# How a minibinder meets a DUF2188 protein

The starting design was a helical minibinder of 76 residues, set against a DUF2188 domain-containing protein.

Target sequence: MPFYKVWYSNKSEPLEFSSASRVPDAQILERVFAHENLTADAASTLGQRIAANNLGPVRYTEDEGEPYTIE

Starting design: VSDLSDLSPALREALLVAMREAQPERGFTDEELEEIFREDVRRGLPPSPEAMLAYYEAQAREARRRARRRARRAAQ

Here is the predicted structure of the unmutated complex.
């Protein structure tokens, strides 16, 4: 059961969640949007959603592995 | 539609290719891609398998652009 830590907006405390299976960048970003009570524009790219909502940089780890950046 | 097996073979194959190419560094297996599809359907975003294909094809194009930028920087 993969475990995620997501840092965004230079916050020191990450958003944390577990998932039944490994999830793509889009689903990780949806968790950030849900946490912040933001609504995503389905027509925009992930990078555009991040920039429009001042969430950058968005970085995450899966099971405390090497970090990925959502761009 | 609730599963990749519910799609036409052509749409299913195109979608699997696009999903894998959207984040090639993550190394998703076919089983993982099927789970991702089911969750996308459950959430309804994108709203249809055809919209999912368009979305993942766009992500795949972005991934290829990023890979080209990295290759140019490594060559300098």
């Amino acid at each position: 059961m993969p475990f995620y830590k997501v840092w965004y907006s230079n916050k020191s405390e990450p958003l944390e969640f577990s998932s039944a299976s490994r999830v793509p960048d889009a689903q990780i970003l949806e968790r950030v949007f849900a946490h912040e009570n933001l609504t995503a524009d389905a027509a925009s790219t992930l990078g555009q959603r991040i920039a429009a909502n001042n969430l950058g940089p968005v970085r995450y780890t899966e099971d405390e592995g090497e970090p990925y950046t959502i761009e | 539609v609730s599963d990749l097996s519910d799609l036409s073979p052509a749409l299913r194959e195109a979608l699997l290719v696009a999903m894998r190419e959207a984040q090639p560094e993550r190394g998703f297996t076919d089983e993982e891609l099927e789970e991702i599809f089911r969750e996308d359907v459950r959430r309804g975003l994108p709203p249809s398998p055809e919209a999912m294909l368009a979305y993942y094809e766009a992500q795949a194009r972005e991934a290829r652009r990023r890979a080209r930028r990295r290759a140019r920087r490594a060559a300098q």

Every structure and binding outcome here was computed, and none was measured.

A binder loop carrying Q23, E25, R26 and F28 lay along the target's R22 to D25 stretch and reached its strand residues Y60, E62 and Y68. The binder's helix 2 ran past the target's R22, P24, Q27 and E30, while helix 3 touched the target's A26 and E71. A script chose the mutations, and each mutant was compared with the template, meaning the best design up to that point.

## The helices and the loop

The first mutant combined E32→R and Y55→R. On the binder's helix 2, E32 had formed a salt bridge with target R22, and on helix 3, Y55 had rested against target A26. Predicted recognition of the target was far poorer, and no reliable bound structure emerged. Placing one arginine opposite another may have caused repulsion, but the two mutations' effects could not be separated.

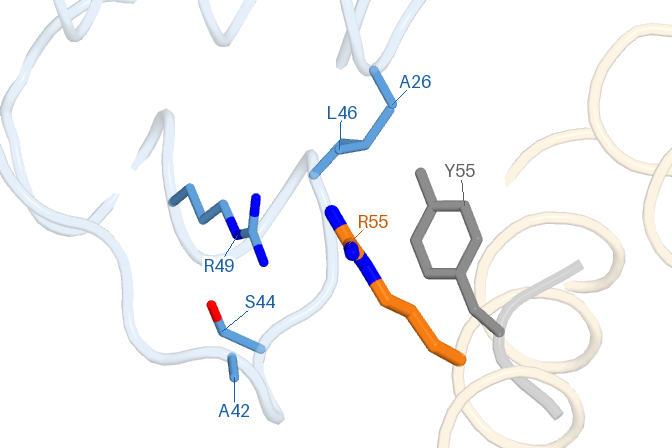
Y55→R near target A26, L46 and R49, with the old side chain in gray, the new one in orange and target residues in blue. Only one of the repeated predictions is pictured each time, with dashes for its possible hydrogen bonds; only those that persist from model to model count as bonds in the text.

Next came F28→L with E35→D. The binder's loop residue F28 had lain against target R22, V23 and P24, whereas E35 on helix 2 only grazed target S21. On this prediction, the pair made binding much weaker, with no dependable placement on the target. Losing the aromatic ring seemed the likelier cause, although neither mutation was tested alone.

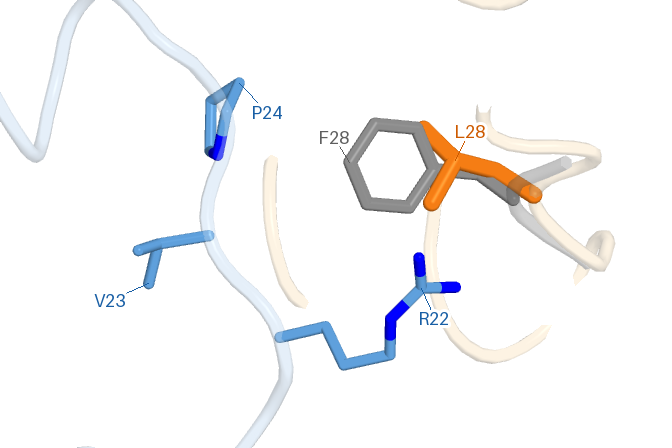
F28→L, overlaid on the template's pose, beside target R22, V23 and P24.

E25→I changed a binder loop residue that had leaned on target Y68. The result was modelled as a far looser binder than the template, and its position was uncertain. That contact hardly explained so large a drop, though a β-branched side chain may have disturbed the loop's shape.

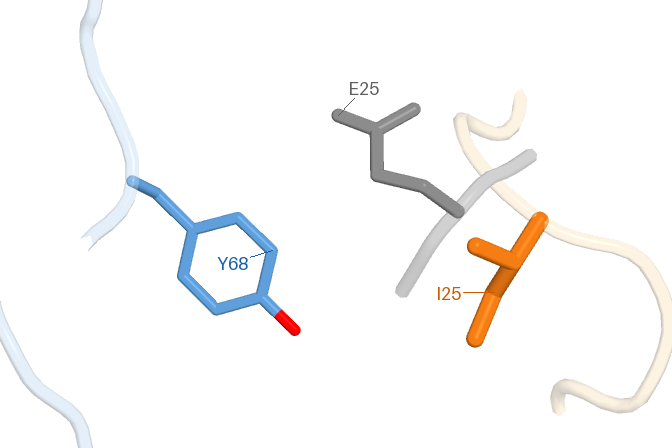
E25→I, overlaid on the template's pose, beside target Y68.

R26→M altered the adjacent loop position. Binder R26 had hydrogen-bonded to target R22 through its own backbone, despite their like charges, and also to target Y60 and the backbone of V23. It lay against the target's Y60 and Y68 and formed a salt bridge with E62. For R26→M, predicted binding was much lower, and no clear arrangement was found. Methionine is long and flexible, but presumably could not replace arginine's charged, hydrogen-bonding tip.

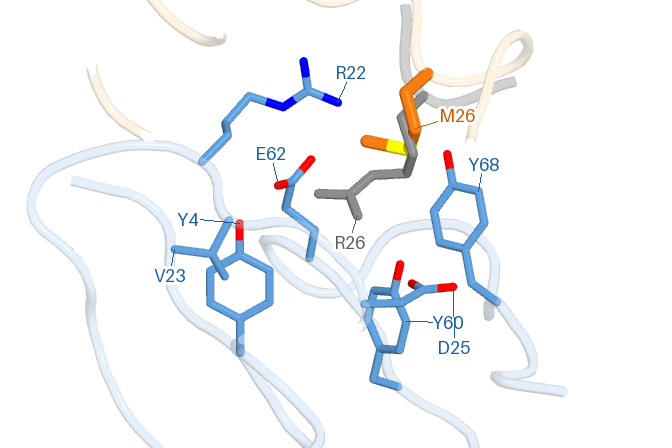
R26→M, overlaid on the template's pose, among target R22, V23, Y60, E62 and Y68.

R26→K put a different positive side chain in the same spot, facing target Y60, E62 and Y68. Swapping it in was predicted to leave a much weaker binder. Lysine kept the hydrogen bonds and the contact with target Y68, but lost the E62 salt bridge and the packing against Y60. Binder R66 also stopped resting on target E71. Charge alone appeared insufficient, perhaps because arginine's flat guanidinium group can lie against a ring while reaching a carboxylate.

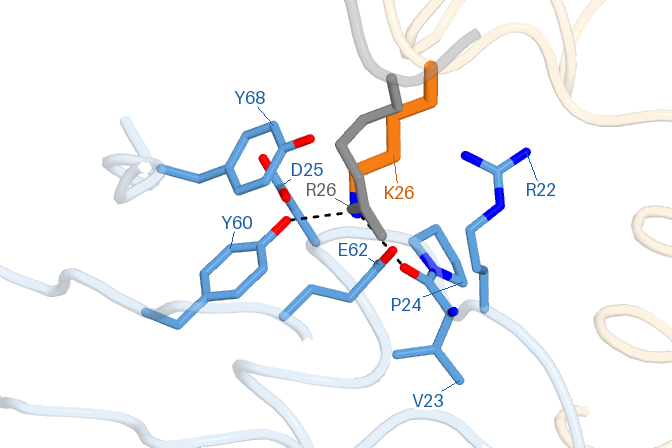
R26→K among target R22, V23, Y60, E62 and Y68.

## Helix 3

Y55→W enlarged the binder's aromatic side chain that had touched target A26. Computed binding improved over the template, and this mutant took its place.

Tryptophan still touched target A26, but also reached A43 and L46 and hydrogen-bonded to the backbone of S44. Binder Q59 gained contacts with target T45 and L46, and binder R26 paired with target D25, although binder D40 lost its hydrogen bond to target Q27. The indole probably suited this patch by offering both a broad nonpolar face and an NH for the target's backbone.

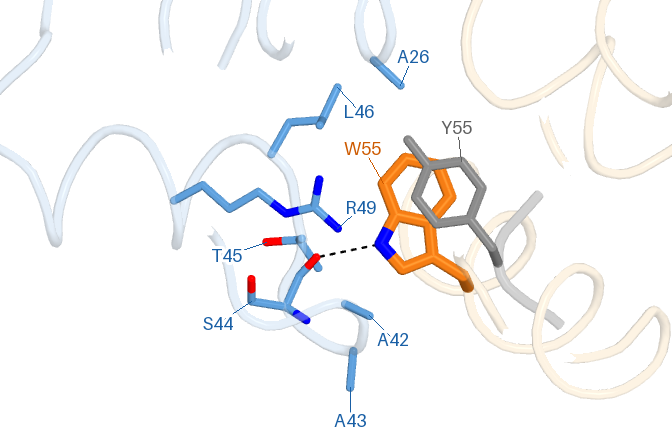
Y55→W beside target A26, A43, S44 and L46.

A58→R and Q59→E were then made together, a turn further along helix 3. Binder A58 had only brushed target T45, while Q59 rested on it and hydrogen-bonded to the backbone of target L46. In this mutant, predicted recognition was better, and both mutations were carried forward.

The new R58 lay against target T45 and hydrogen-bonded to the backbone of target A43. E59 kept the glutamine's contacts, and binder L45 now met target A42. Arginine's reach may have helped, but the gain could be assigned only to the pair.

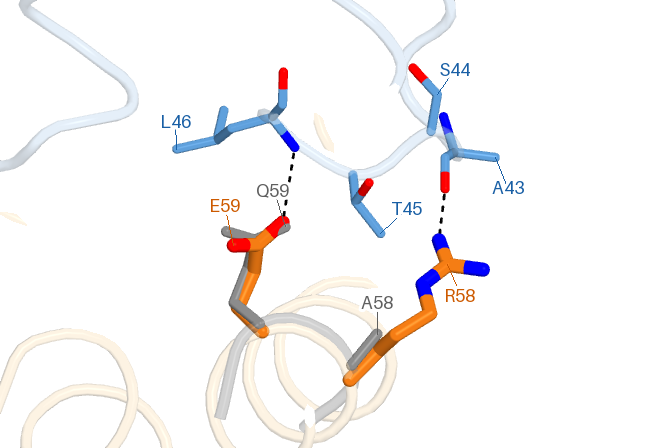
A58→R and Q59→E beside target A43, S44, T45 and L46.

## Helix 2

R43→L replaced a binder arginine that had touched target Q27 and formed a salt bridge with target E30. On this prediction, the mutation made binding stronger, and it joined the template.

Leucine gave up the salt bridge but still nestled against target E30. Meanwhile, target Q27 regained its hydrogen bond with binder D40 and gained one with the backbone of binder I36. Exposed salt bridges often contribute little, and a more compact side chain may have let helix 2 settle into place.

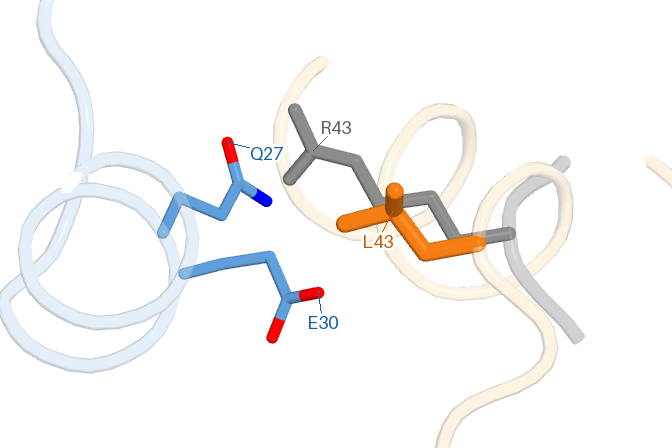
R43→L beside target Q27 and E30.

L43→A then trimmed the leucine that lay against target E30. The resulting design was expected to bind more loosely than the template, so leucine stayed. Alanine made no lasting target contact, and the bond from binder I36 to target Q27 disappeared, although binder R58 gained one to target Q48. This position seemed to need enough bulk to reach the target's helix.

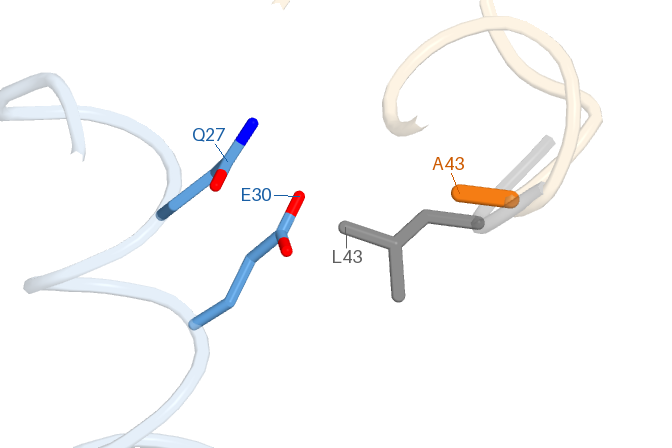
L43→A beside target Q27 and E30.

E32→R and E35→D were paired at the other end of helix 2, where binder E32 formed its salt bridge with target R22 and E35 skimmed target S21. For this pair, modelled binding was far lower, and neither was kept.

R32 hydrogen-bonded to the backbone of target R22, while D35 had no consistent partner. The target's D25, V23 and Q27 lost interactions with binder Q23, F28 and I36, respectively, despite gains at binder R26 and R58. Charge reversal was the likely culprit, though it was not isolated.

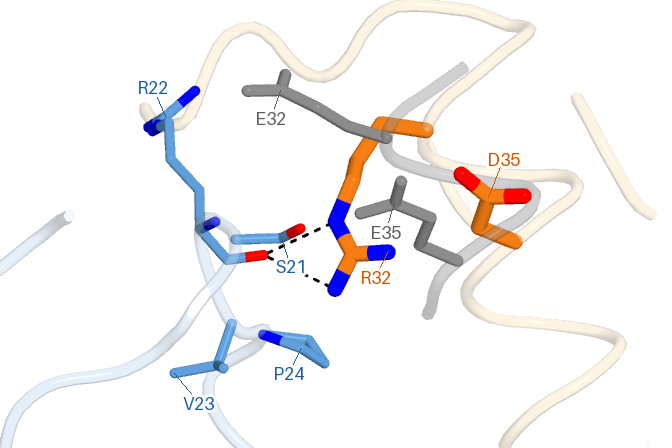
E32→R and E35→D beside target S21, R22, V23 and P24.

## The loop and its neighboring helix

F28→V put a small, branched side chain where the binder's ring had covered target R22, V23 and P24. Swapping it in left a much weaker predicted binder, with no trustworthy bound structure. Valine was probably too small to span that stretch.

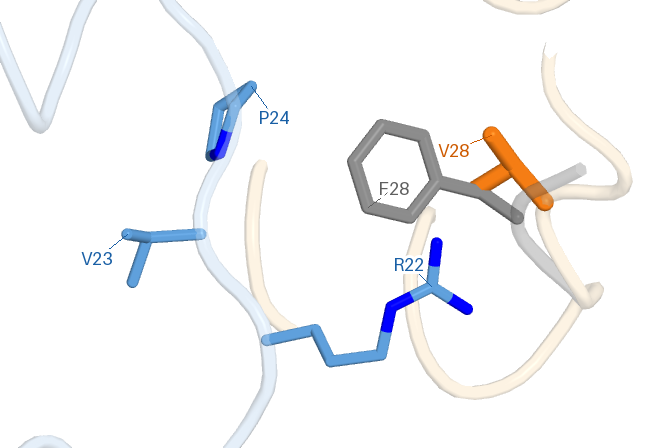
F28→V, overlaid on the template's pose, beside target R22, V23 and P24.

R26→H introduced a ring in place of the binder arginine that reached target V23, Y60, E62 and Y68. Computed binding deteriorated sharply against the template. Histidine hydrogen-bonded to target R22, D25 and Y60 and touched Y68, but lacked the E62 salt bridge, the V23 bond and the packing against Y60. Binder Q23 also lost a hydrogen bond to target D25. Being shorter and mostly neutral, histidine likely could not bridge this site.

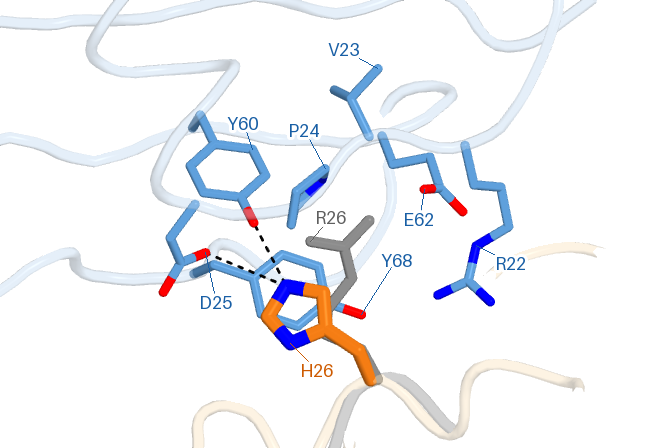
R26→H among target R22, D25, Y60, E62 and Y68.

D40→R reversed the charge of a binder helix 2 residue that had hydrogen-bonded to target Q27. Predicted recognition was poorer in this mutant, and the template stood. Arginine formed a salt bridge with target E30, and binder R26 and W55 gained contacts, but target Q27 lost its links to binder positions 36, 39 and 40. Binder F28 also slipped off target V23. The new ion pair apparently did not repay those losses.

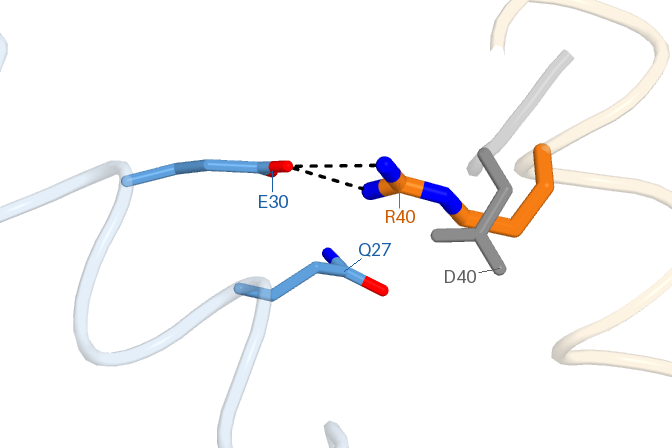
D40→R beside target Q27 and E30.

R26→L placed a nonpolar side chain where the binder's arginine had met target Y60, E62 and Y68. On this prediction, binding became far weaker, and the binder could not be placed with confidence. As with methionine, hydrophobic bulk seemed a poor substitute for the polar network.

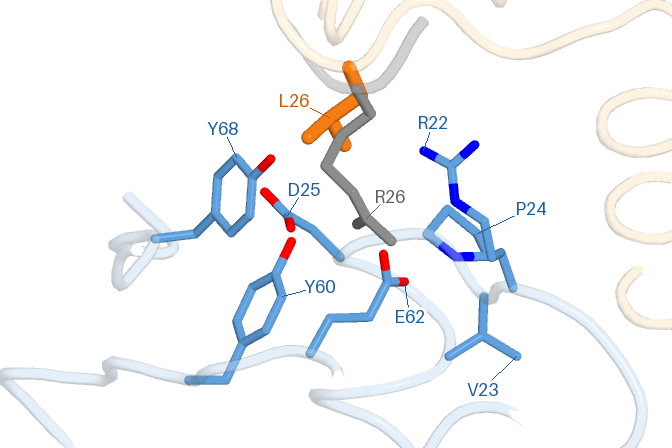
R26→L, overlaid on the template's pose, among target R22, Y60, E62 and Y68.

E32→F exchanged the binder's acidic partner for target R22 for an aromatic ring. This mutant was modelled as a much looser binder than the template, without a convincing bound arrangement. Rings can stack against arginine, but this single mutation suggested that the site preferred a negative charge, consistent with both mutants containing E32→R.

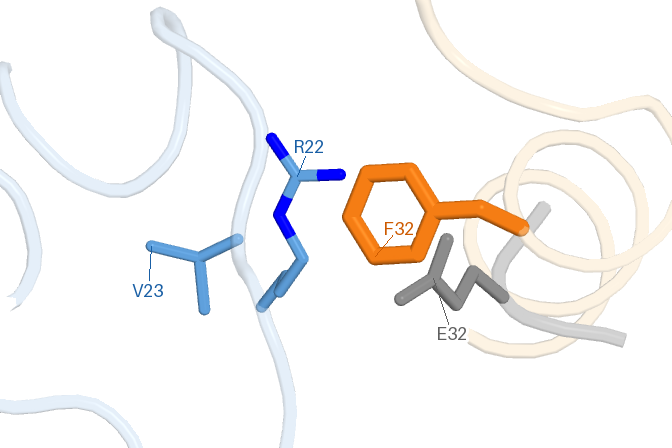
E32→F beside target R22 and V23.

F28→Y added a hydroxyl to the binder ring lying on target R22, V23 and P24. For this mutation, predicted binding was much lower. Tyrosine still touched target R22 and P24 but not V23. Binder R26 lost its bonds to target V23 and E62 and paired with target D25 instead. The hydroxyl may have shifted the loop enough to dislodge that arginine.

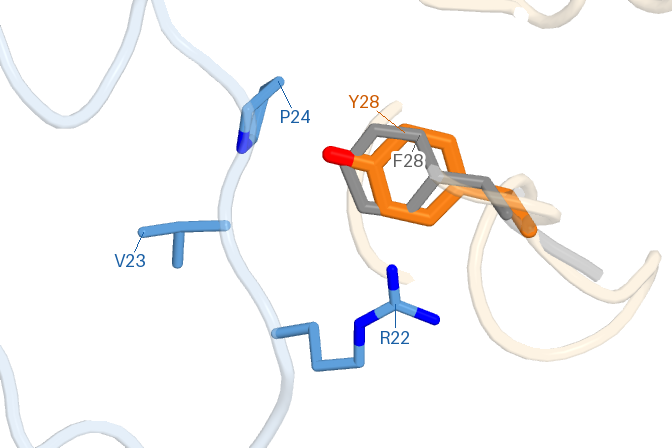
F28→Y beside target R22, V23 and P24.

## The whole interface

The best design carried R43→L, Y55→W, A58→R and Q59→E. It was predicted to bind far better than the starting design, and its interface was modelled with confidence.

Final design: VSDLSDLSPALREALLVAMREAQPERGFTDEELEEIFREDVRLGLPPSPEAMLAWYEREAREARRRARRRARRAAQ

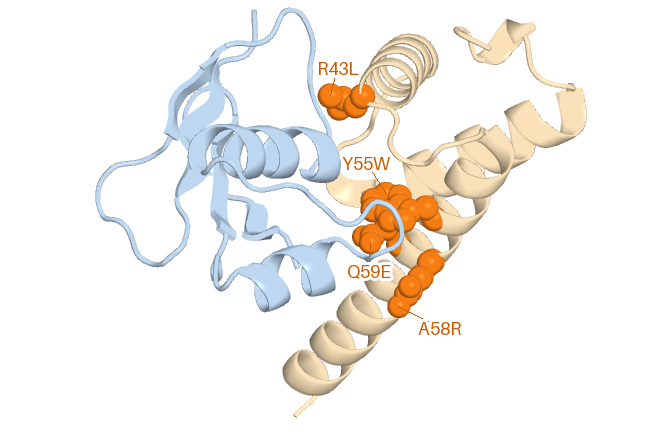
The final complex, with the target in pale blue, the binder in pale orange and side chains that differ from the start as orange spheres.

In the binder's loop, the predictions favored arginine at 26, spanning target V23, Y60, E62 and Y68, and phenylalanine at 28, covering target R22 to P24. On helix 2, they favored glutamate at 32 opposite target R22, aspartate at 40 for target Q27, and a medium-sized nonpolar leucine at 43 against target E30. On helix 3, they favored tryptophan at 55, with R58 and E59 as a pair, along target S44 to L46.

They disfavored every replacement tried at binder positions 26 and 28, however conservative, as well as isoleucine at 25, loss of the acid at 32, and alanine at 43. Around target Q27, they favored preserving close packing and hydrogen bonds over adding a salt bridge to target E30.